# Side-chain swaps in a nanobody designed against HPr

The starting design was a nanobody modeled against the phosphocarrier protein HPr from Actinomycetota. Every structure here was computed, and every effect on binding is an estimate that no experiment has tested.

Target sequence: MLEREVTLTNEVGLHARPAAVFSKAAGRFSADITIVKNDAEANAKSMLSVLKLDVRKGDRITVVASGEDEGRAIDELVTLIESL

Starting nanobody: QVQLVESGGGLVQTGGSLRLSCAASGRTDSIKVVGWFRQAPGKEREFVSSILWNGSKAFYANSVKGRFTISRDNAKNTVYLQMNSLKAEDTAVYYCAAIVSTYFSSSKQEYYNYWGQGTQVTVSS

Computed backbone of the complex, before any changes:
């Protein structure tokens, strides 16, 4: 299991197209991937769950990956978040 | 520059309960994770539980899942480990530890930057 804290800097956070792009990218990995915001969490592979988490510009989230490709998943998904 | 102080250890009978406390001081704004580890005599130190500082997401070793609960009091910079249904195999020195890095594995001791001195928990008849 690997974890990475990251801050959203893009205008819409993980809403609209960024949410779709992120959840699709997460779905490419075999690892279980969770996003944690404060007391709430979402399955990163579910666009609806990501949207319900309400991640906005300036929010700090933790990406949690557990599985065979957890390292690649963390690296690629955090890079994606930082490039939005 | 984070200091951690454990308390609440002691002697308890099988089936009993204890609550451990970990009071953090210093640069607590840098903390990302607090975890509990334990070391029985003659054994390697092992992961027990961890909690994300920015929220309430917690992780547990399989051997304690359902019996132990980790929690945080934001106002007091204190993390608790509620230990229920204690067994003889839970006897160990329990260490509180903190991660200040944004990239980590909260179940692996090598990622922890600061450590407390430990508190003894003894479970016996």
């Amino acid at each position: 299991m690997l974890e990475r804290e990251v801050t959203l800097t893009n205008e819409v956070g993980l809403h609209a197209r960024p949410a779709a792009v992120f959840s699709k990218a997460a779905g490419r990995f075999s690892a279980d991937i969770t996003i944690v915001k404060n007391d709430a969490e979402a399955n990163a592979k579910s666009m609806l769950s990501v949207l319900k988490l309400d991640v906005r510009k300036g929010d700090r989230i933790t990406v949690v990956a557990s599985g065979e490709d957890e390292g690649r998943a963390i690296d690629e998904l955090v890079t994606l978040i930082e490039s939005l | 520059q984070v200091q951690l102080v454990e308390s609440g250890g002691g002697l308890v009978q099988t089936g009993g309960s204890l609550r451990l406390s970990c009071a953090a001081s210093g640069r607590t704004d840098s903390i990302k994770v607090v975890g509990w580890f334990r070391q029985a005599p003659g054994k390697e130190r092992e992961f027990v539980s961890s909690i994300l500082w920015n929220g309430s997401k917690a992780f547990y070793a399989n051997s304690v899942k359902g019996r132990f609960t980790i929690s945080r009091d934001n106002a007091k910079n204190t993390v608790y480990l509620q230990m229920n249904s204690l067994k003889a195999e839970d006897t160990a020195v329990y260490y509180c530890a903190a991660i200040v890095s944004t990239y980590f594995s909260s179940s692996k001791q090598e990622y922890y930057n600061y450590w407390g001195q430990g508190t003894q928990v003894t479970v016996s008849s």

Residues are numbered sequentially along each chain, not by an antibody scheme.

The nanobody's CDR3 loop ran along the target's first strand, with T102 and F104 pairing backbone to backbone with target E5 and E3. From CDR2, L52, K57 and F59 lay against the face of the target's sheet, while K32 of CDR1 formed a salt bridge with target E5. Each variant was built on the working design, meaning the best so far, and compared with it.

## T102H

Nanobody T102, hydrogen-bonded through its backbone to target E5, became histidine. The variant looked like a worse binder in the prediction, and threonine stayed. The backbone bond survived, so the contacts did not explain the decline. Threonine's β-branched side chain may better suit an extended, strand-like backbone.

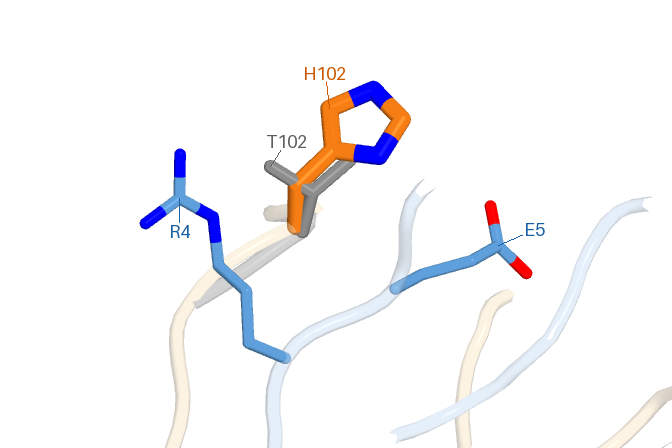
T102H beside target R4 and E5, with the old side chain gray, the new one orange and target residues blue. Only one of the repeated predictions is pictured each time, with dashes for its possible hydrogen bonds; a bond that most other predictions lack is treated as absent in the text.

## S105R

S105 in CDR3, which hydrogen-bonded to the backbone of target M1, became arginine. The predicted result was a large improvement, and this became the working design. R105 kept that bond, packed against target L2 and formed a salt bridge with E70 on a target helix. Nanobody Y103 also gained contact with L2. Arginine's long stem and charged tip probably let it link strand and helix, beyond serine's reach.

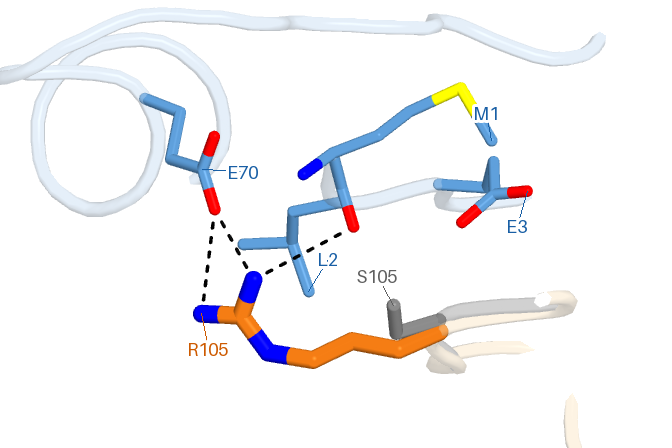
S105R with target M1, L2, E3 and E70.

## L52S

L52 in CDR2 rested on target V36 and T62. If serine were put there, binding would probably be severely compromised, so leucine remained. The variant could not be placed reliably on the target. A small polar side chain likely left this partly hydrophobic patch uncovered.

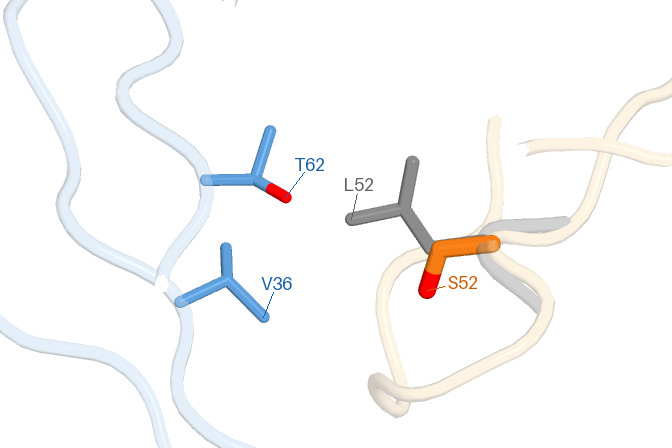
L52S near target V36 and T62, with the variant overlaid on the earlier design's pose.

## R105K

Lysine replaced nanobody R105, the partner of target M1, L2 and E70. The modeled variant looked like a far worse binder and was dropped. No dependable binding arrangement emerged, so positive charge alone was apparently insufficient. Arginine's broad guanidinium group may fit better, although that would not explain why lysine failed to settle where serine had.

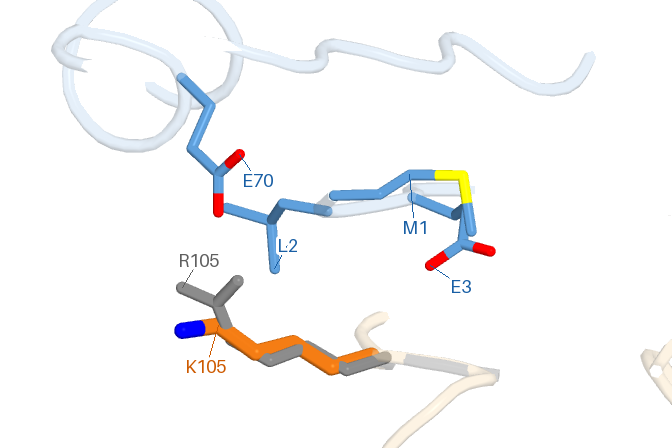
R105K with target M1, L2, E3 and E70.

## G55Q + F104H + R105H

G55 in CDR2 only grazed target N38 and D39, F104 paired with and packed against target E3, and R105 reached target E70. Swapping them together brought a large predicted setback, and the working design stood. The variant's position on the target was uncertain. Losing arginine plausibly contributed, but no swap could be singled out.

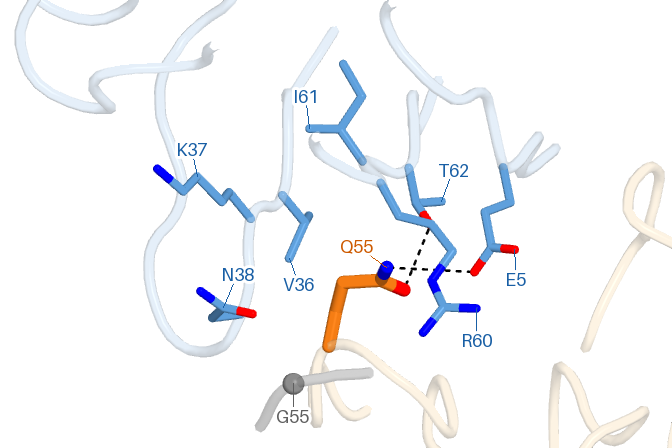
The G55Q swap amid target E5, V36, K37, N38, R60, I61 and T62.

## F104Y

Nanobody F104, lying against target E3, gained a hydroxyl group as tyrosine. Binding would probably be weakened, and phenylalanine was kept. Both the backbone bond and the packing persisted, leaving no clear cause in the contacts. The hydroxyl may have been awkward to accommodate without a partner.

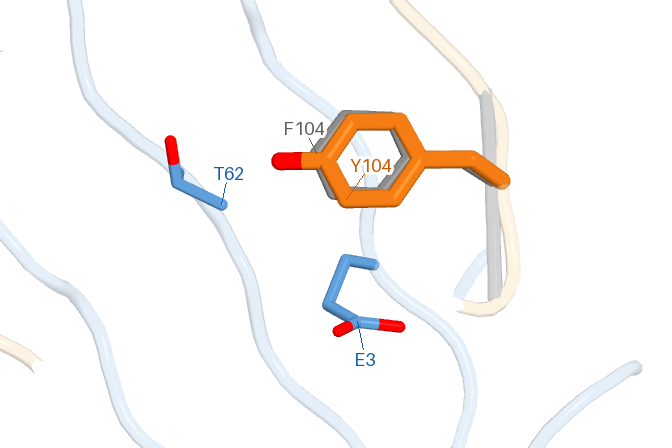
F104Y beside target E3 and T62.

## K32R + K57Y + R105S

Nanobody K32 formed a salt bridge with target E5, close to the like-charged target R60. K57 lay on target V36 and paired with E41, while R105 engaged target L2 and E70. The variant swapping all three looked like a worse binder in the model and was set aside.

R32 behaved like lysine, and Y57 kept the packing but exchanged the salt bridge for a hydrogen bond. Nanobody N54 gained contact with target R60, and Y103 traded target L2 for I74. S105 reached neither L2 nor E70, a likely cost given the earlier single swap.

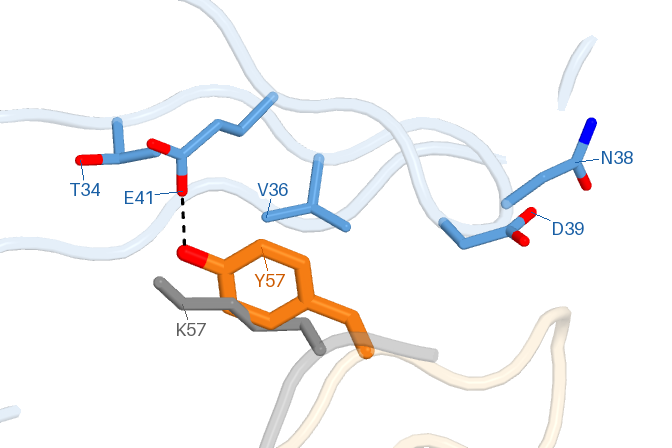
The K57Y swap with target T34, V36, N38, D39 and E41.

## T102P

In the working design, T102 both bonded to and packed against target E5. Proline there gave a large predicted setback and was rejected. A backbone bond remained, but the packing disappeared. Proline lacks an amide hydrogen and restricts the backbone, so it probably suited strand pairing poorly.

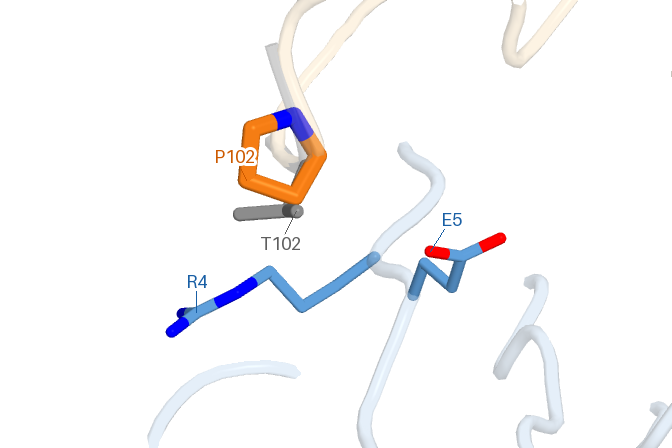
T102P beside target R4 and E5.

## N54M

N54 in CDR2 made only glancing contact with target E5, N38 and R60. With methionine there, binding would probably be about the same, so asparagine stayed. M54 merely brushed N38 and R60, suggesting that these polar surroundings offered a hydrophobic side chain little to grip.

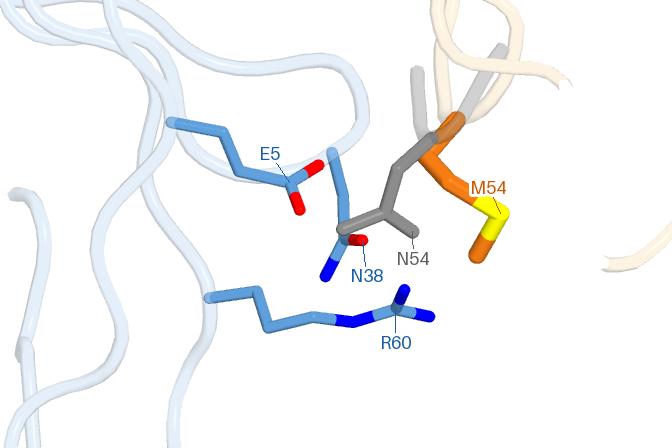
N54M near target E5, N38 and R60.

## F104K

Lysine took the place of nanobody F104 against target E3. The variant was predicted to be a far worse binder and was discarded. Although its charge complemented E3, it found no convincing placement. The ring's flat packing surface probably mattered more than a possible ion pair.

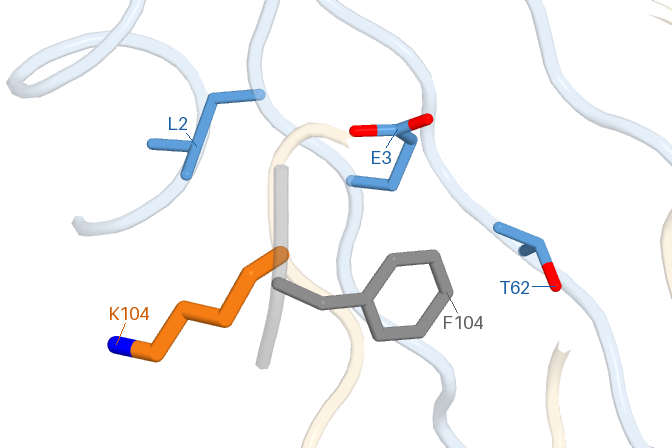
F104K near target L2, E3 and T62, with the variant overlaid on the earlier design's pose.

## G55R + K57M + Y103S

Nanobody G55 skimmed target N38 and D39, K57 engaged target V36 and E41, and Y103 in CDR3 covered target L2 and R4. The combined swaps were a large setback in the prediction, and none was kept.

The nanobody docked differently. R55 paired with target E3 and lay on V36, M57 had no consistent contact, and S103 hydrogen-bonded to target S49 and the N43 backbone. Removing side chains that held the original arrangement may have allowed the shift.

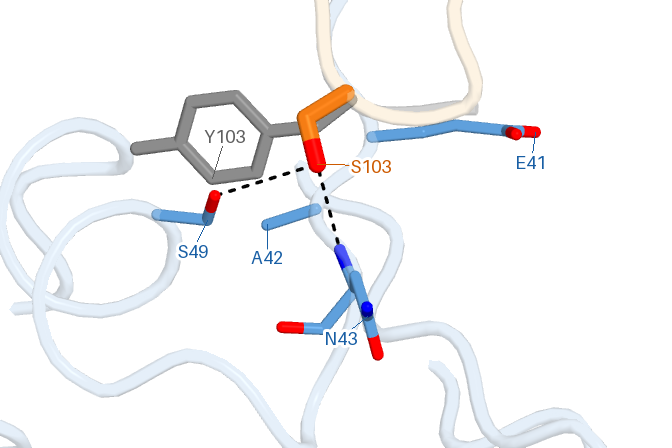
The Y103S swap with target E41, A42, N43 and S49, the earlier binder overlaid on the variant's pose.

## F104E

Nanobody F104 was next replaced by glutamate, beside target E3. Binding would probably be badly compromised, and phenylalanine again remained. The model could not settle on a complex. Repulsion from E3 was possible, but since lysine also fared poorly, loss of the nonpolar ring was the simpler inference.

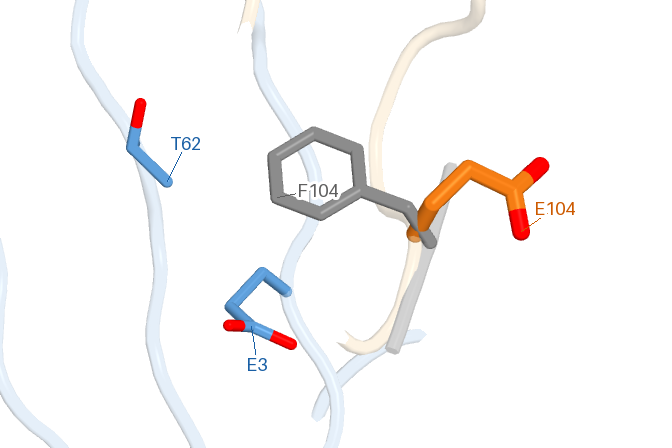
F104E near target E3 and T62, with the variant overlaid on the earlier design's pose.

## Y103L

Nanobody Y103, packed against target L2 and R4, became leucine. The variant looked like a better binder in the model and became the working design. L103 touched the same residues, so the contacts alone did not account for the gain. A compact aliphatic group may have fitted more snugly against L2 and the stem of R4.

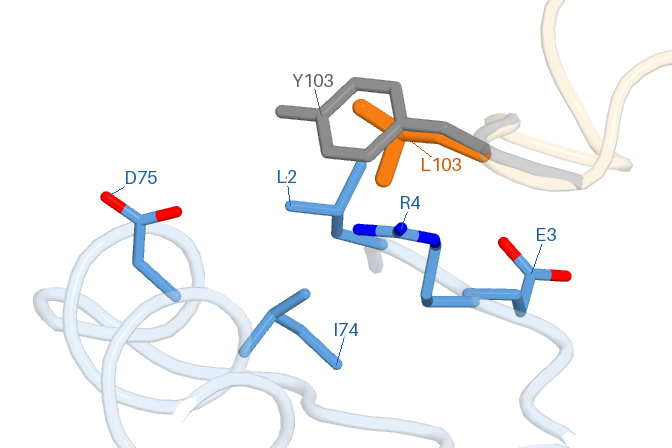
Y103L with target L2, E3, R4, I74 and D75.

## V33A + G55H + K57Y

V33 in CDR1 had no lasting target contact, G55 scarcely reached target D39, and K57 lay on target V36 while pairing with E41. Together these swaps gave a predicted improvement, and all entered the working design.

A33 stayed clear of the target. H55 packed against target V36, N38 and I61 and hydrogen-bonded to T62 and the N38 backbone. Y57 lay against V36 and E41, hydrogen-bonding to the latter. Nanobody N54 gained packing on target R60, and K32 was no longer close to that like charge, though L52 lost its packing on V36 and T102 its packing on E5. Histidine plausibly filled space that glycine had left empty, but its share of the gain was not isolated.

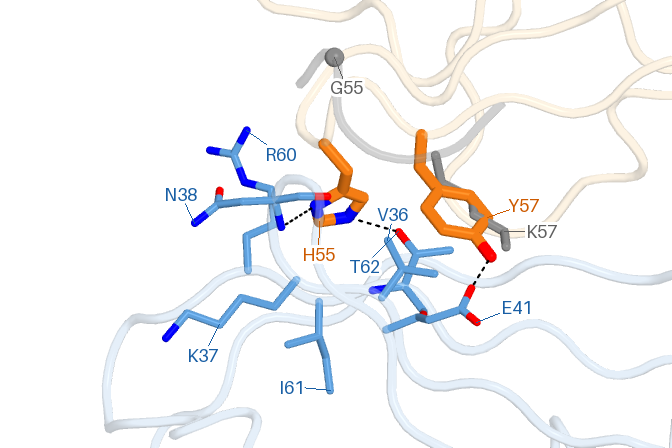
G55H and K57Y with target V36, K37, N38, E41, R60, I61 and T62, the earlier binder overlaid on the variant's pose.

## Y57K + F59W + F104I

Nanobody Y57 contacted target V36 and E41, F59 rested on target M1 and V64, and F104 lay against target E3. If all three swaps were made, binding would probably suffer greatly, so none was adopted. No trustworthy complex was obtained. Lysine had served at 57 before, making tryptophan's bulk or the loss of the ring at 104 the likelier causes.

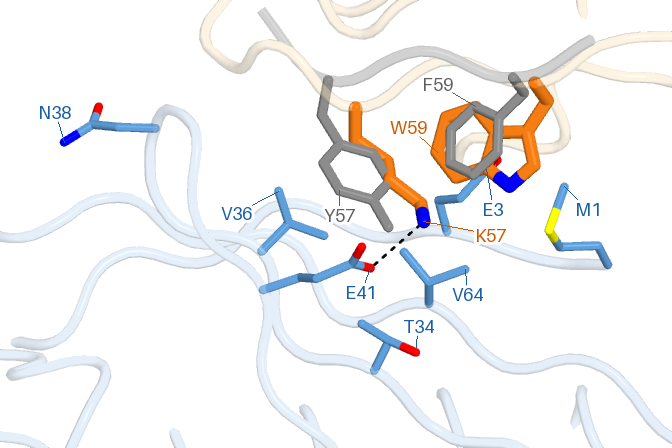
Y57K and F59W with target M1, E3, T34, V36, N38, E41 and V64.

## Y57F + L103N + F104Y

Nanobody Y57 hydrogen-bonded to target E41, L103 covered target L2 and R4, and F104 packed against target E3. The variant swapping all three looked like a far worse binder in the prediction, leaving the working design unchanged.

F57 lost the hydrogen bond, N103 lost L2, and Y104 kept phenylalanine's contacts. Nanobody H55 and F59 picked up target K37 and E3, respectively, while K32 stopped packing on E5. Each swap could have contributed, and F104Y had already been unfavorable alone.

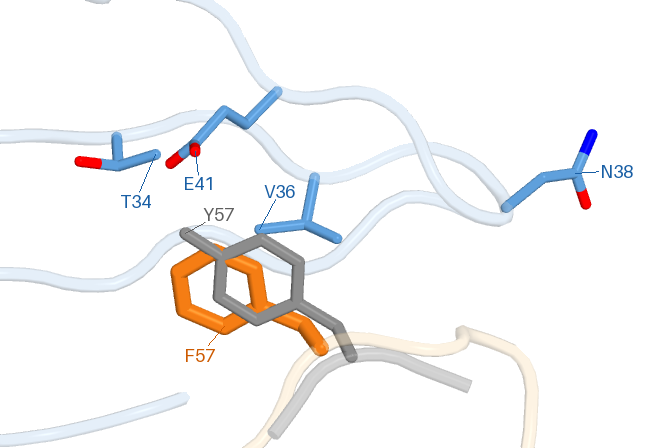
The Y57F swap with target T34, V36, N38 and E41.

## V33A + G55H + K57Y + Y103L + S105R: the final design

The best design overall carried these swaps. It was predicted to bind far better than the starting nanobody, with a confidently modeled interface.

Final nanobody: QVQLVESGGGLVQTGGSLRLSCAASGRTDSIKAVGWFRQAPGKEREFVSSILWNHSYAFYANSVKGRFTISRDNAKNTVYLQMNSLKAEDTAVYYCAAIVSTLFRSSKQEYYNYWGQGTQVTVSS

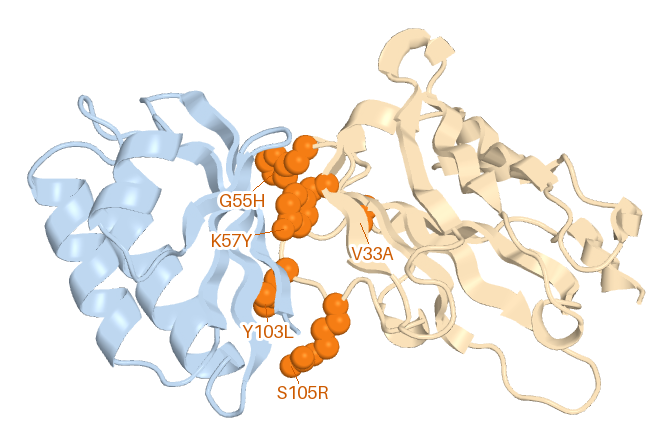
The whole final complex, with the target pale blue, the nanobody pale orange and side chains that differ from the start as orange spheres.

Along the target's first strand, the predictions favored a CDR3 that paired with the backbone of E3 and E5, using threonine at 102, hydrophobic leucine at 103 and phenylalanine at 104. Arginine at 105, reaching target L2 and E70, gave the largest gain from a single swap. Nanobody K32 and S106 added polar contacts with target E5 and E3.

On the sheet face, they favored leucine at 52 against target T62, with F59 retained over target M1 and V64. H55 and Y57 supplied rings that could both pack around target V36 and hydrogen-bond nearby, though they were favored only as a group with A33. Position 54 appeared more tolerant.

The predictions argued against serine at 52, histidine or proline at 102, a charge or added hydroxyl at 104, and lysine as a substitute for arginine at 105. Even on this acidic surface, they favored side-chain shape and packing over complementary charge alone.